# Mutating a minibinder against a Helicobacter pylori helicase-like domain

The target is the DNA2/NAM7 helicase-like C-terminal domain-containing protein from Helicobacter pylori.

Target sequence: MIKNTSQFYDPKNIIRWINVEREHQLEKTSRYNKDQVQKIIELLEQINRALNQRKIRKTIGIITPYNAQKRCLRSEVEKCGFKNFDELKIDTVDAFQGEEADIIIYSTVKTYGNLSFLLDSKRLNVAISRAKENLIFVGKKSFFENLRSDEKNIFSAILQVCR

Starting binder: MSKKQFLKQFKNFLRFIKAFKKRGHKKAMEMIADNAREFIRFESKGLSKKEIKKAFKEIEKIVNS

All structures and binding changes here are computed predictions, not experimental observations.

## Helix 1 around the target's S129

The first mutant is N12E. The binder's N12 hydrogen-bonds to the backbone of the target's S129 and rests against S129 and A131. Basically, N12E pushes predicted binding sharply downward, and the mutant has no reliable docked structure. An amide can donate a hydrogen bond to a backbone carbonyl, while the longer, charged glutamate cannot, which may be the problem.

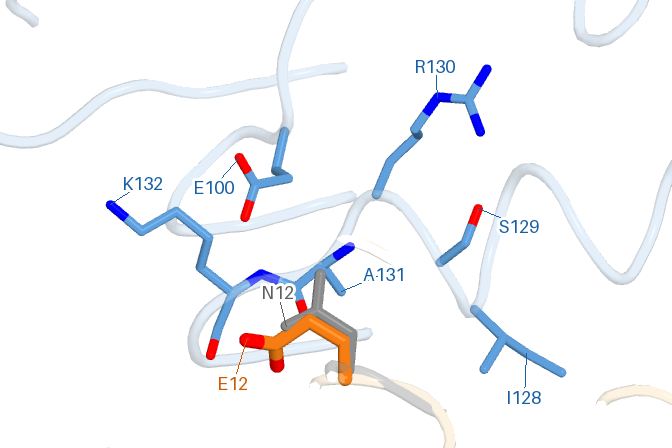
N12E laid onto the parent's pose near the target's S129 and A131, with the old side chain gray, the new one orange and target residues blue. In every panel, a dashed line is a polar contact in that particular model; the discussion ignores those that don't recur across predictions.

Next is Q9E, replacing a glutamine that lies against the target's S129 and R130 and hydrogen-bonds to R130. This variant loses predicted affinity, and its placement becomes uncertain. An acid beside an arginine sounds attractive, but the target's E100 is also nearby and may repel it.

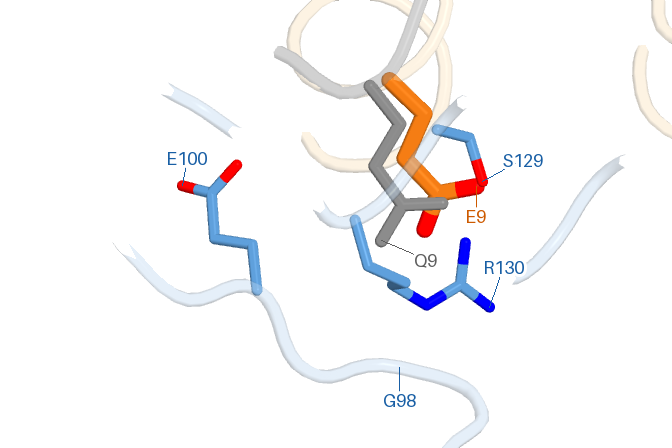
Q9E beside the target's E100, S129 and R130.

F16L shrinks a side chain nestled among the target's I14, I15, I128, A131 and L135. With leucine there, the binder is predicted to bind far more loosely. No dependable pose emerges, but leucine probably underfills this hydrophobic pocket.

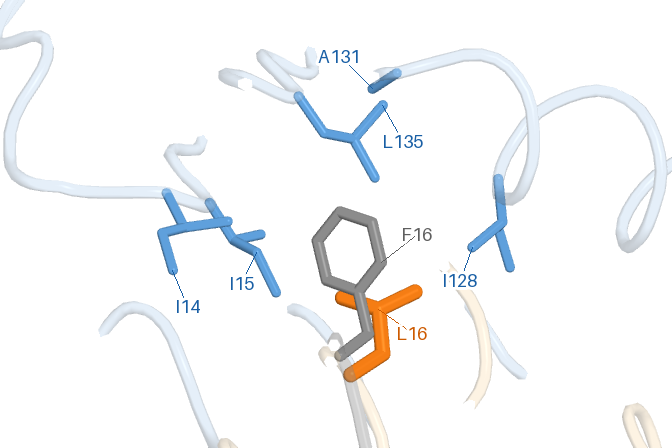
F16L among the target's I14, I15, I128, A131 and L135.

## Helix 3, helix 1 and the loop

A55L changes a helix 3 position that has no consistent contact with the target. It leaves the modelled hold about as it was, so the starting design remains the parent. Leucine makes no lasting contact either, presumably because it is too far from the interface.

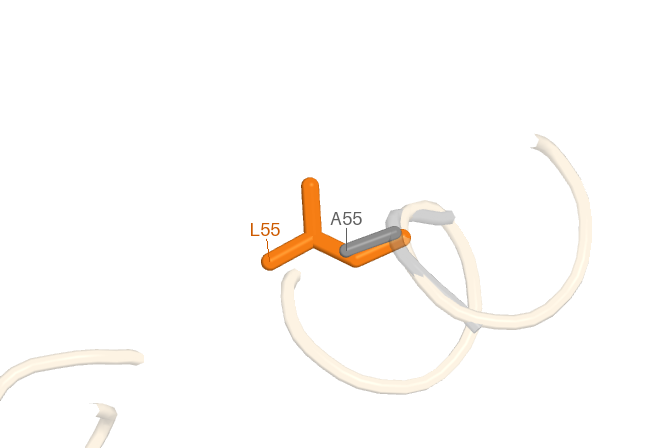
A55L, with no target residue close enough to draw.

Back on helix 1, F20L replaces a ring touching the target's I15 and V161. Basically, predicted binding goes nowhere. Leucine keeps V161 but loses I15, and the binder's M31 slips off the target's K152 and N153. A smaller hydrophobe seems to be enough here.

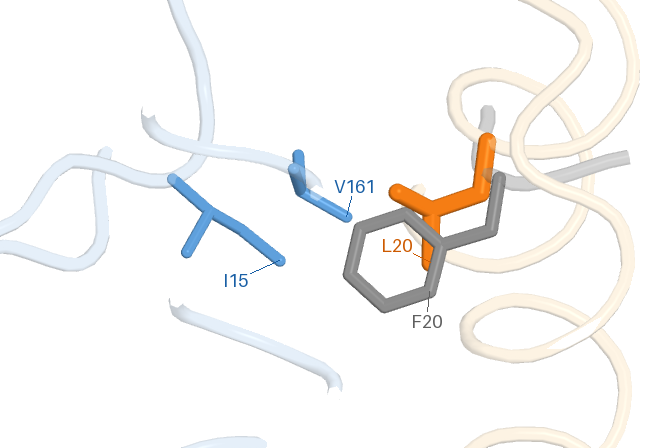
F20L next to the target's I15 and V161.

F13Y adds a hydroxyl to the ring lying against the target's N125, I128 and S129. The variant loses a great deal of predicted affinity and cannot be placed with confidence. The ring likely fits too snugly to accommodate a hydroxyl, which would also need a hydrogen-bond partner.

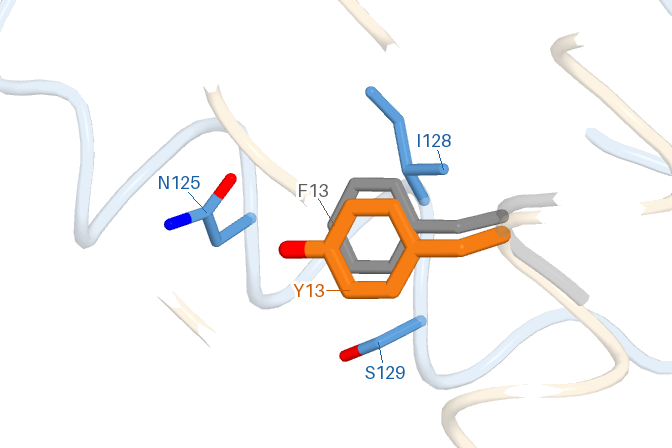
F13Y beside the target's N125, I128 and S129.

H25D sits in the loop after helix 1, where the histidine leans on the target's V161. With this mutation, the binder is expected to bind more loosely. Aspartate only grazes V161, and the binder's A28 and M31 shuffle their contacts. A short, charged side chain is probably a poor cover for valine.

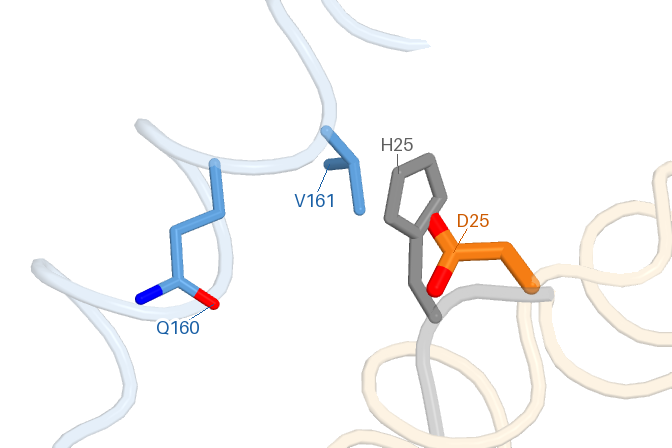
H25D near the target's Q160 and V161.

Q9V revisits the glutamine that hydrogen-bonds to the target's R130 and touches S129. It leaves the predicted hold much looser than the parent's, with no trustworthy pose. Valine offers nothing polar to this surface, and its branched shape is unfavorable in a helix. Either could contribute.

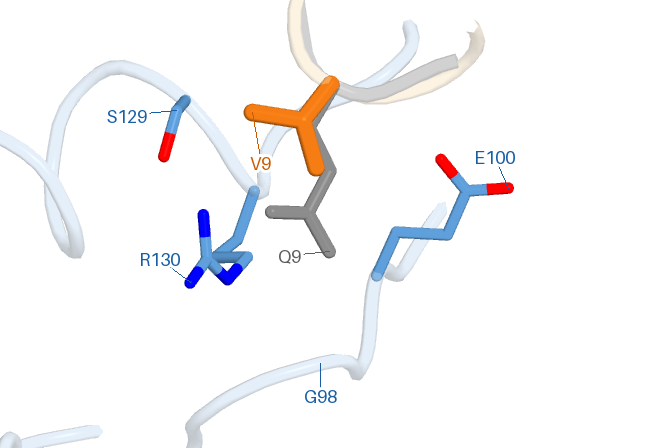
Q9V beside the target's E100, S129 and R130.

## Helix 2 along the target

F42Q replaces a helix 2 phenylalanine that makes no steady contact with the target. Basically, it pushes predicted binding upward, and this mutant becomes the parent. Q42 hydrogen-bonds to the target's S121 and lies against K122, so the amide may suit this polar edge.

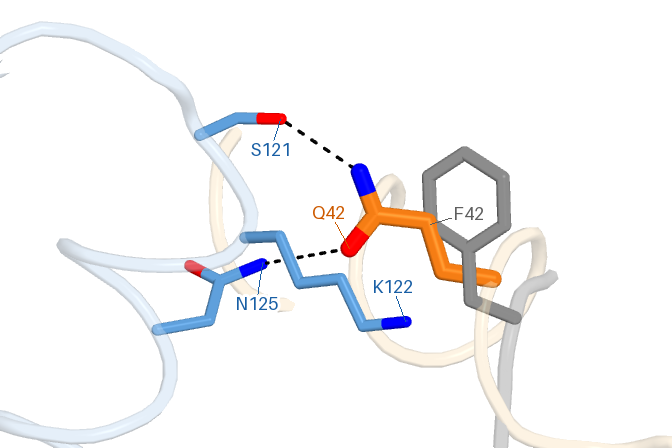
F42Q near the target's S121, K122 and N125.

N35K removes an asparagine that hydrogen-bonds to the target's N125, an interaction involving backbone as well as side chain. The variant suffers a large loss of predicted affinity and has no convincing docked arrangement. Lysine is likely too long to reproduce that close pairing, and it brings a charge into a crowded spot.

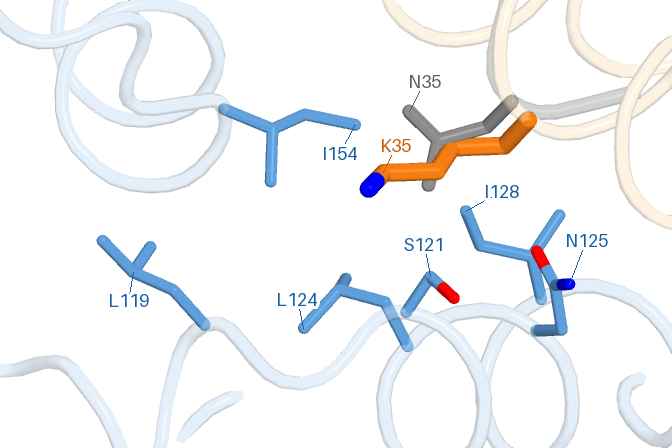
N35K near the target's L124, N125 and I128.

K27E reverses the charge of a residue that only brushes the target's S149. With it, the binder is predicted to bind more tightly, so K27E joins F42Q in the parent. E27 has no stable target contact in this model, but the binder's F20 now reaches the target's I158, and its R23 reaches V161. The benefit may be indirect, perhaps from easing charge repulsion in a very lysine-rich binder.

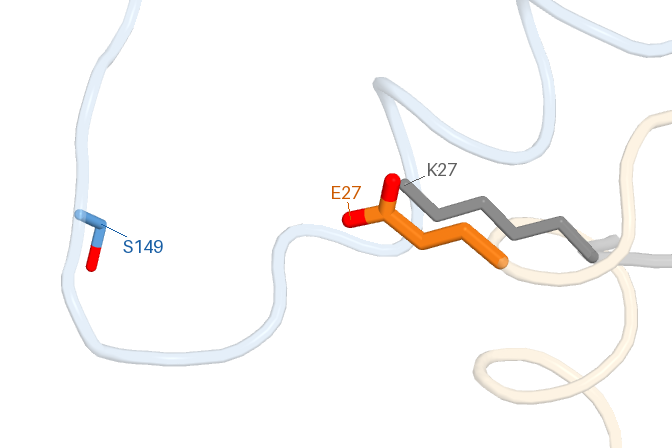
K27E near the target's S149.

F39Q replaces a ring resting on the target's N125 and S129. It leaves the computed hold far looser than the parent's. Glutamine hardly reaches either residue, suggesting that even a polar surface can need a broad, flat side chain to cover it.

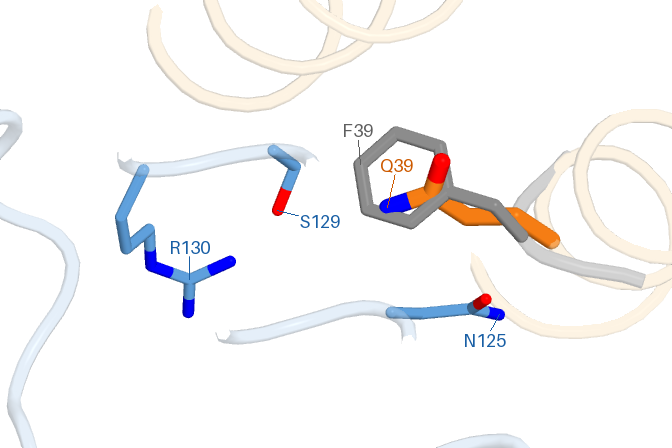
F39Q beside the target's N125, S129 and R130.

## The two ends of helix 1

R23Y changes an arginine that hydrogen-bonds to the target's N13 and touches V161. Basically, it moves predicted binding nowhere, and the parent stays. Tyrosine gives up the hydrogen bond but keeps V161, so packing from a large side chain may be sufficient.

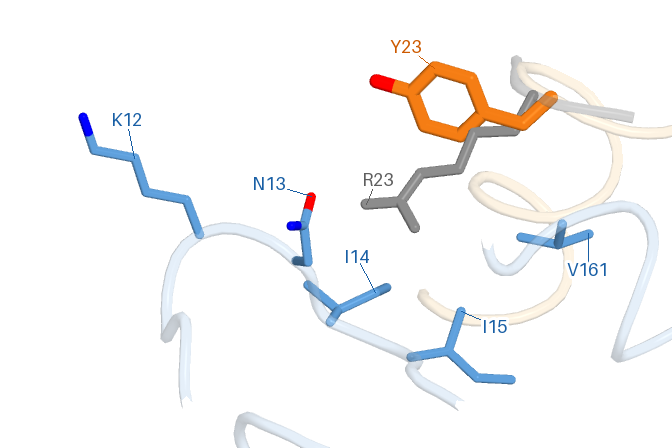
R23Y near the target's K12, N13 and V161.

Q9N shortens the glutamine that contacts the target's S129 and hydrogen-bonds to R130. The variant roughly keeps its predicted affinity and is not carried forward. N9 retains S129 but loses R130, while the binder's Q42 picks up a hydrogen bond to the target's N125. Taken with Q9E and Q9V, this suggests that a neutral amide matters more than the R130 bond itself.

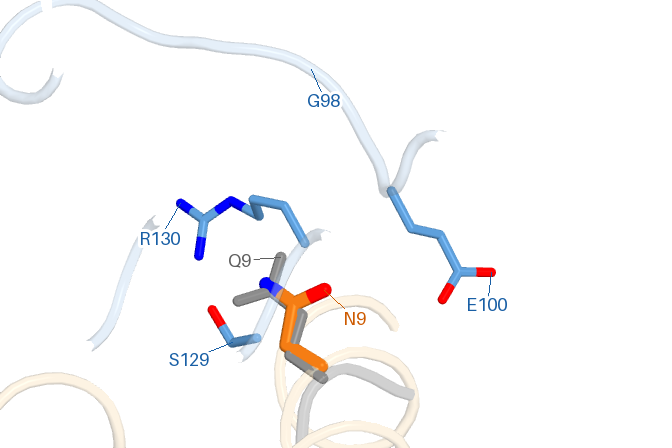
Q9N beside the target's S129 and R130.

## The hydrophobic patch near the target's I154 and V161

I32F enlarges a helix 2 residue that touches the target's I154. With phenylalanine there, the binder is predicted to bind more tightly, and this is the new parent. F32 spans the target's I128, I154 and I158, and Q42 gains a hydrogen bond to the target's N125. The binder's F16, A19 and F20 lose contact with the target's I15, I14 and I158, respectively, but filling the space between the isoleucines apparently outweighs that.

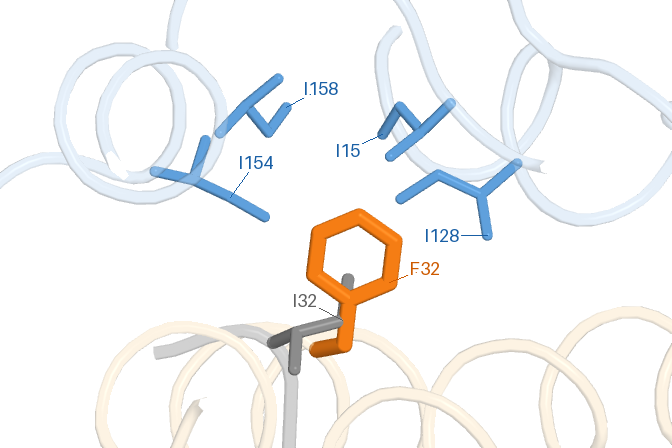
I32F among the target's I15, I128, I154 and I158.

F20Y puts a hydroxyl on the ring that meets the target's I15 and V161. It leaves the modelled hold much looser. Tyrosine still touches both, and the binder even gains contacts elsewhere, so the contacts don't explain the drop. Since leucine is tolerated, burying a polar group is a plausible cost.

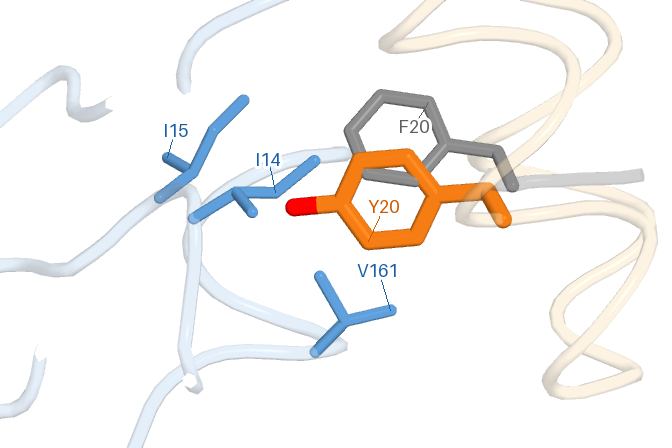
F20Y beside the target's I14, I15 and V161.

A28I adds bulk on helix 2, where alanine just skims the target's A157 and V161. Basically, it pushes predicted binding downward. The binder docks differently, with I28 against the target's N125, I128 and I154. I suspect isoleucine lacks room in the original arrangement, making those contacts a sign of displacement.

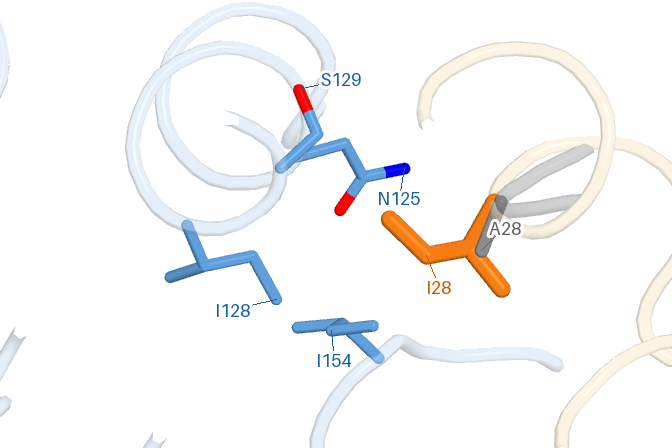
A28I near the target's N125, I128 and I154, with the parent laid onto the mutant's pose.

## The edges of the interface

Q42F restores the original phenylalanine in place of a glutamine that now hydrogen-bonds to the target's S121 and N125 and touches K122. The variant keeps about the same predicted affinity, so Q42 stays. F42 retains only K122. Contacts with the target's N125 also shift, with the binder's N35 and E38 gaining and F39 losing. That may compensate, and it suggests that glutamine's earlier advantage depends on the surrounding sequence.

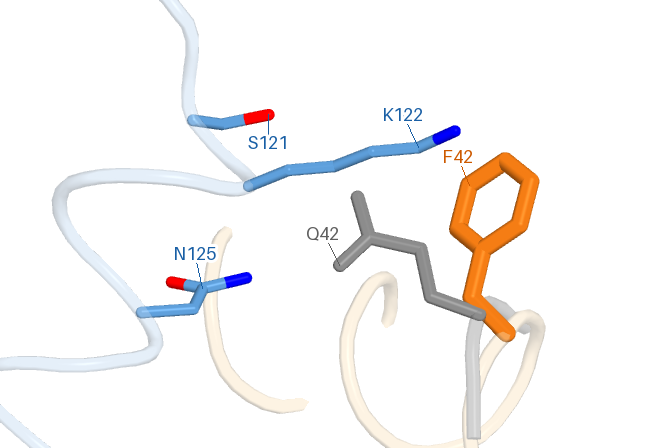
Q42F near the target's S121, K122 and N125.

R23K swaps out an arginine that, in this parent, hydrogen-bonds to the backbone of the target's K12. With lysine, the binder is expected to bind far more loosely, and K23 finds no lasting contact. Positive charge alone is evidently not enough. Arginine and tyrosine both end in a broad, flat group that may help them settle on this edge, though that is a guess.

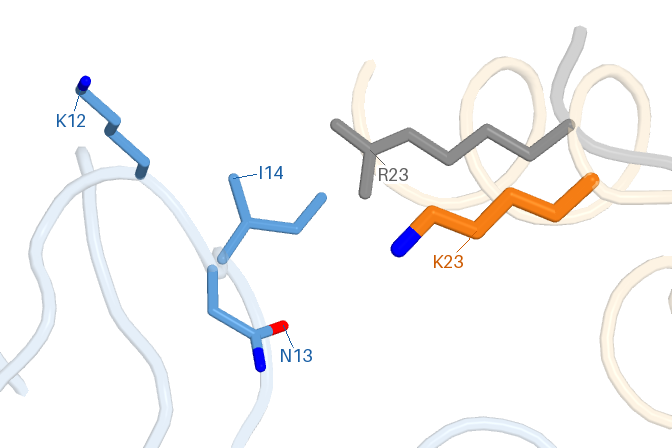
R23K near the target's K12, N13 and I14.

## What this target wants from a binder

The best design carries K27E, I32F and F42Q. It is predicted to bind far better than the start, with a confidently modelled interface in which E27 rests against the target's A157.

Final binder: MSKKQFLKQFKNFLRFIKAFKKRGHKEAMEMFADNAREFIRQESKGLSKKEIKKAFKEIEKIVNS

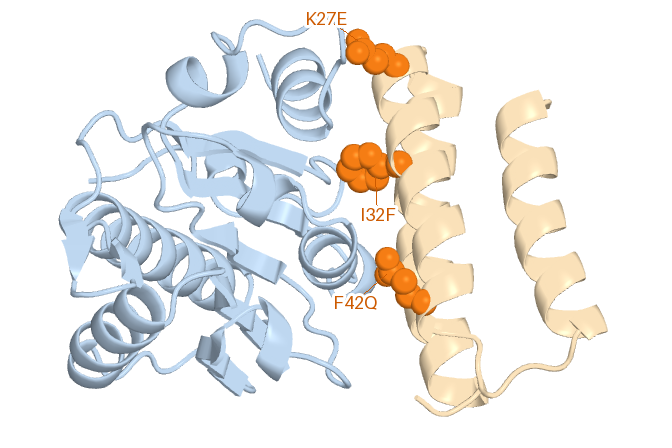
The final complex, with the target pale blue, the binder pale orange and the side chains changed from the start as orange spheres.

The predictions favor a hydrophobic center built from the binder's F13, F16 and F32 around the target's I128. F16 extends it toward the target's I14 and L135, and F32 toward I154 and I158, while F39 covers N125 and S129. Binder position 20 accepts phenylalanine or leucine against the target's V161.

Around that center, the predictions favor neutral amides on the binder: N12 at the backbone of the target's S129, N35 at the target's N125, and glutamine or asparagine at position 9. Toward the edges, they favor arginine or tyrosine at 23, histidine over aspartate at 25, and glutamate over lysine at 27. Position 42 takes glutamine or phenylalanine once the other mutations are present.

The changes to avoid, by these predictions, are tyrosine at binder positions 13 or 20, leucine at 16, glutamine at 39, glutamate at 9 or 12, valine at 9, lysine at 23 or 35, and a bulky residue such as isoleucine at 28.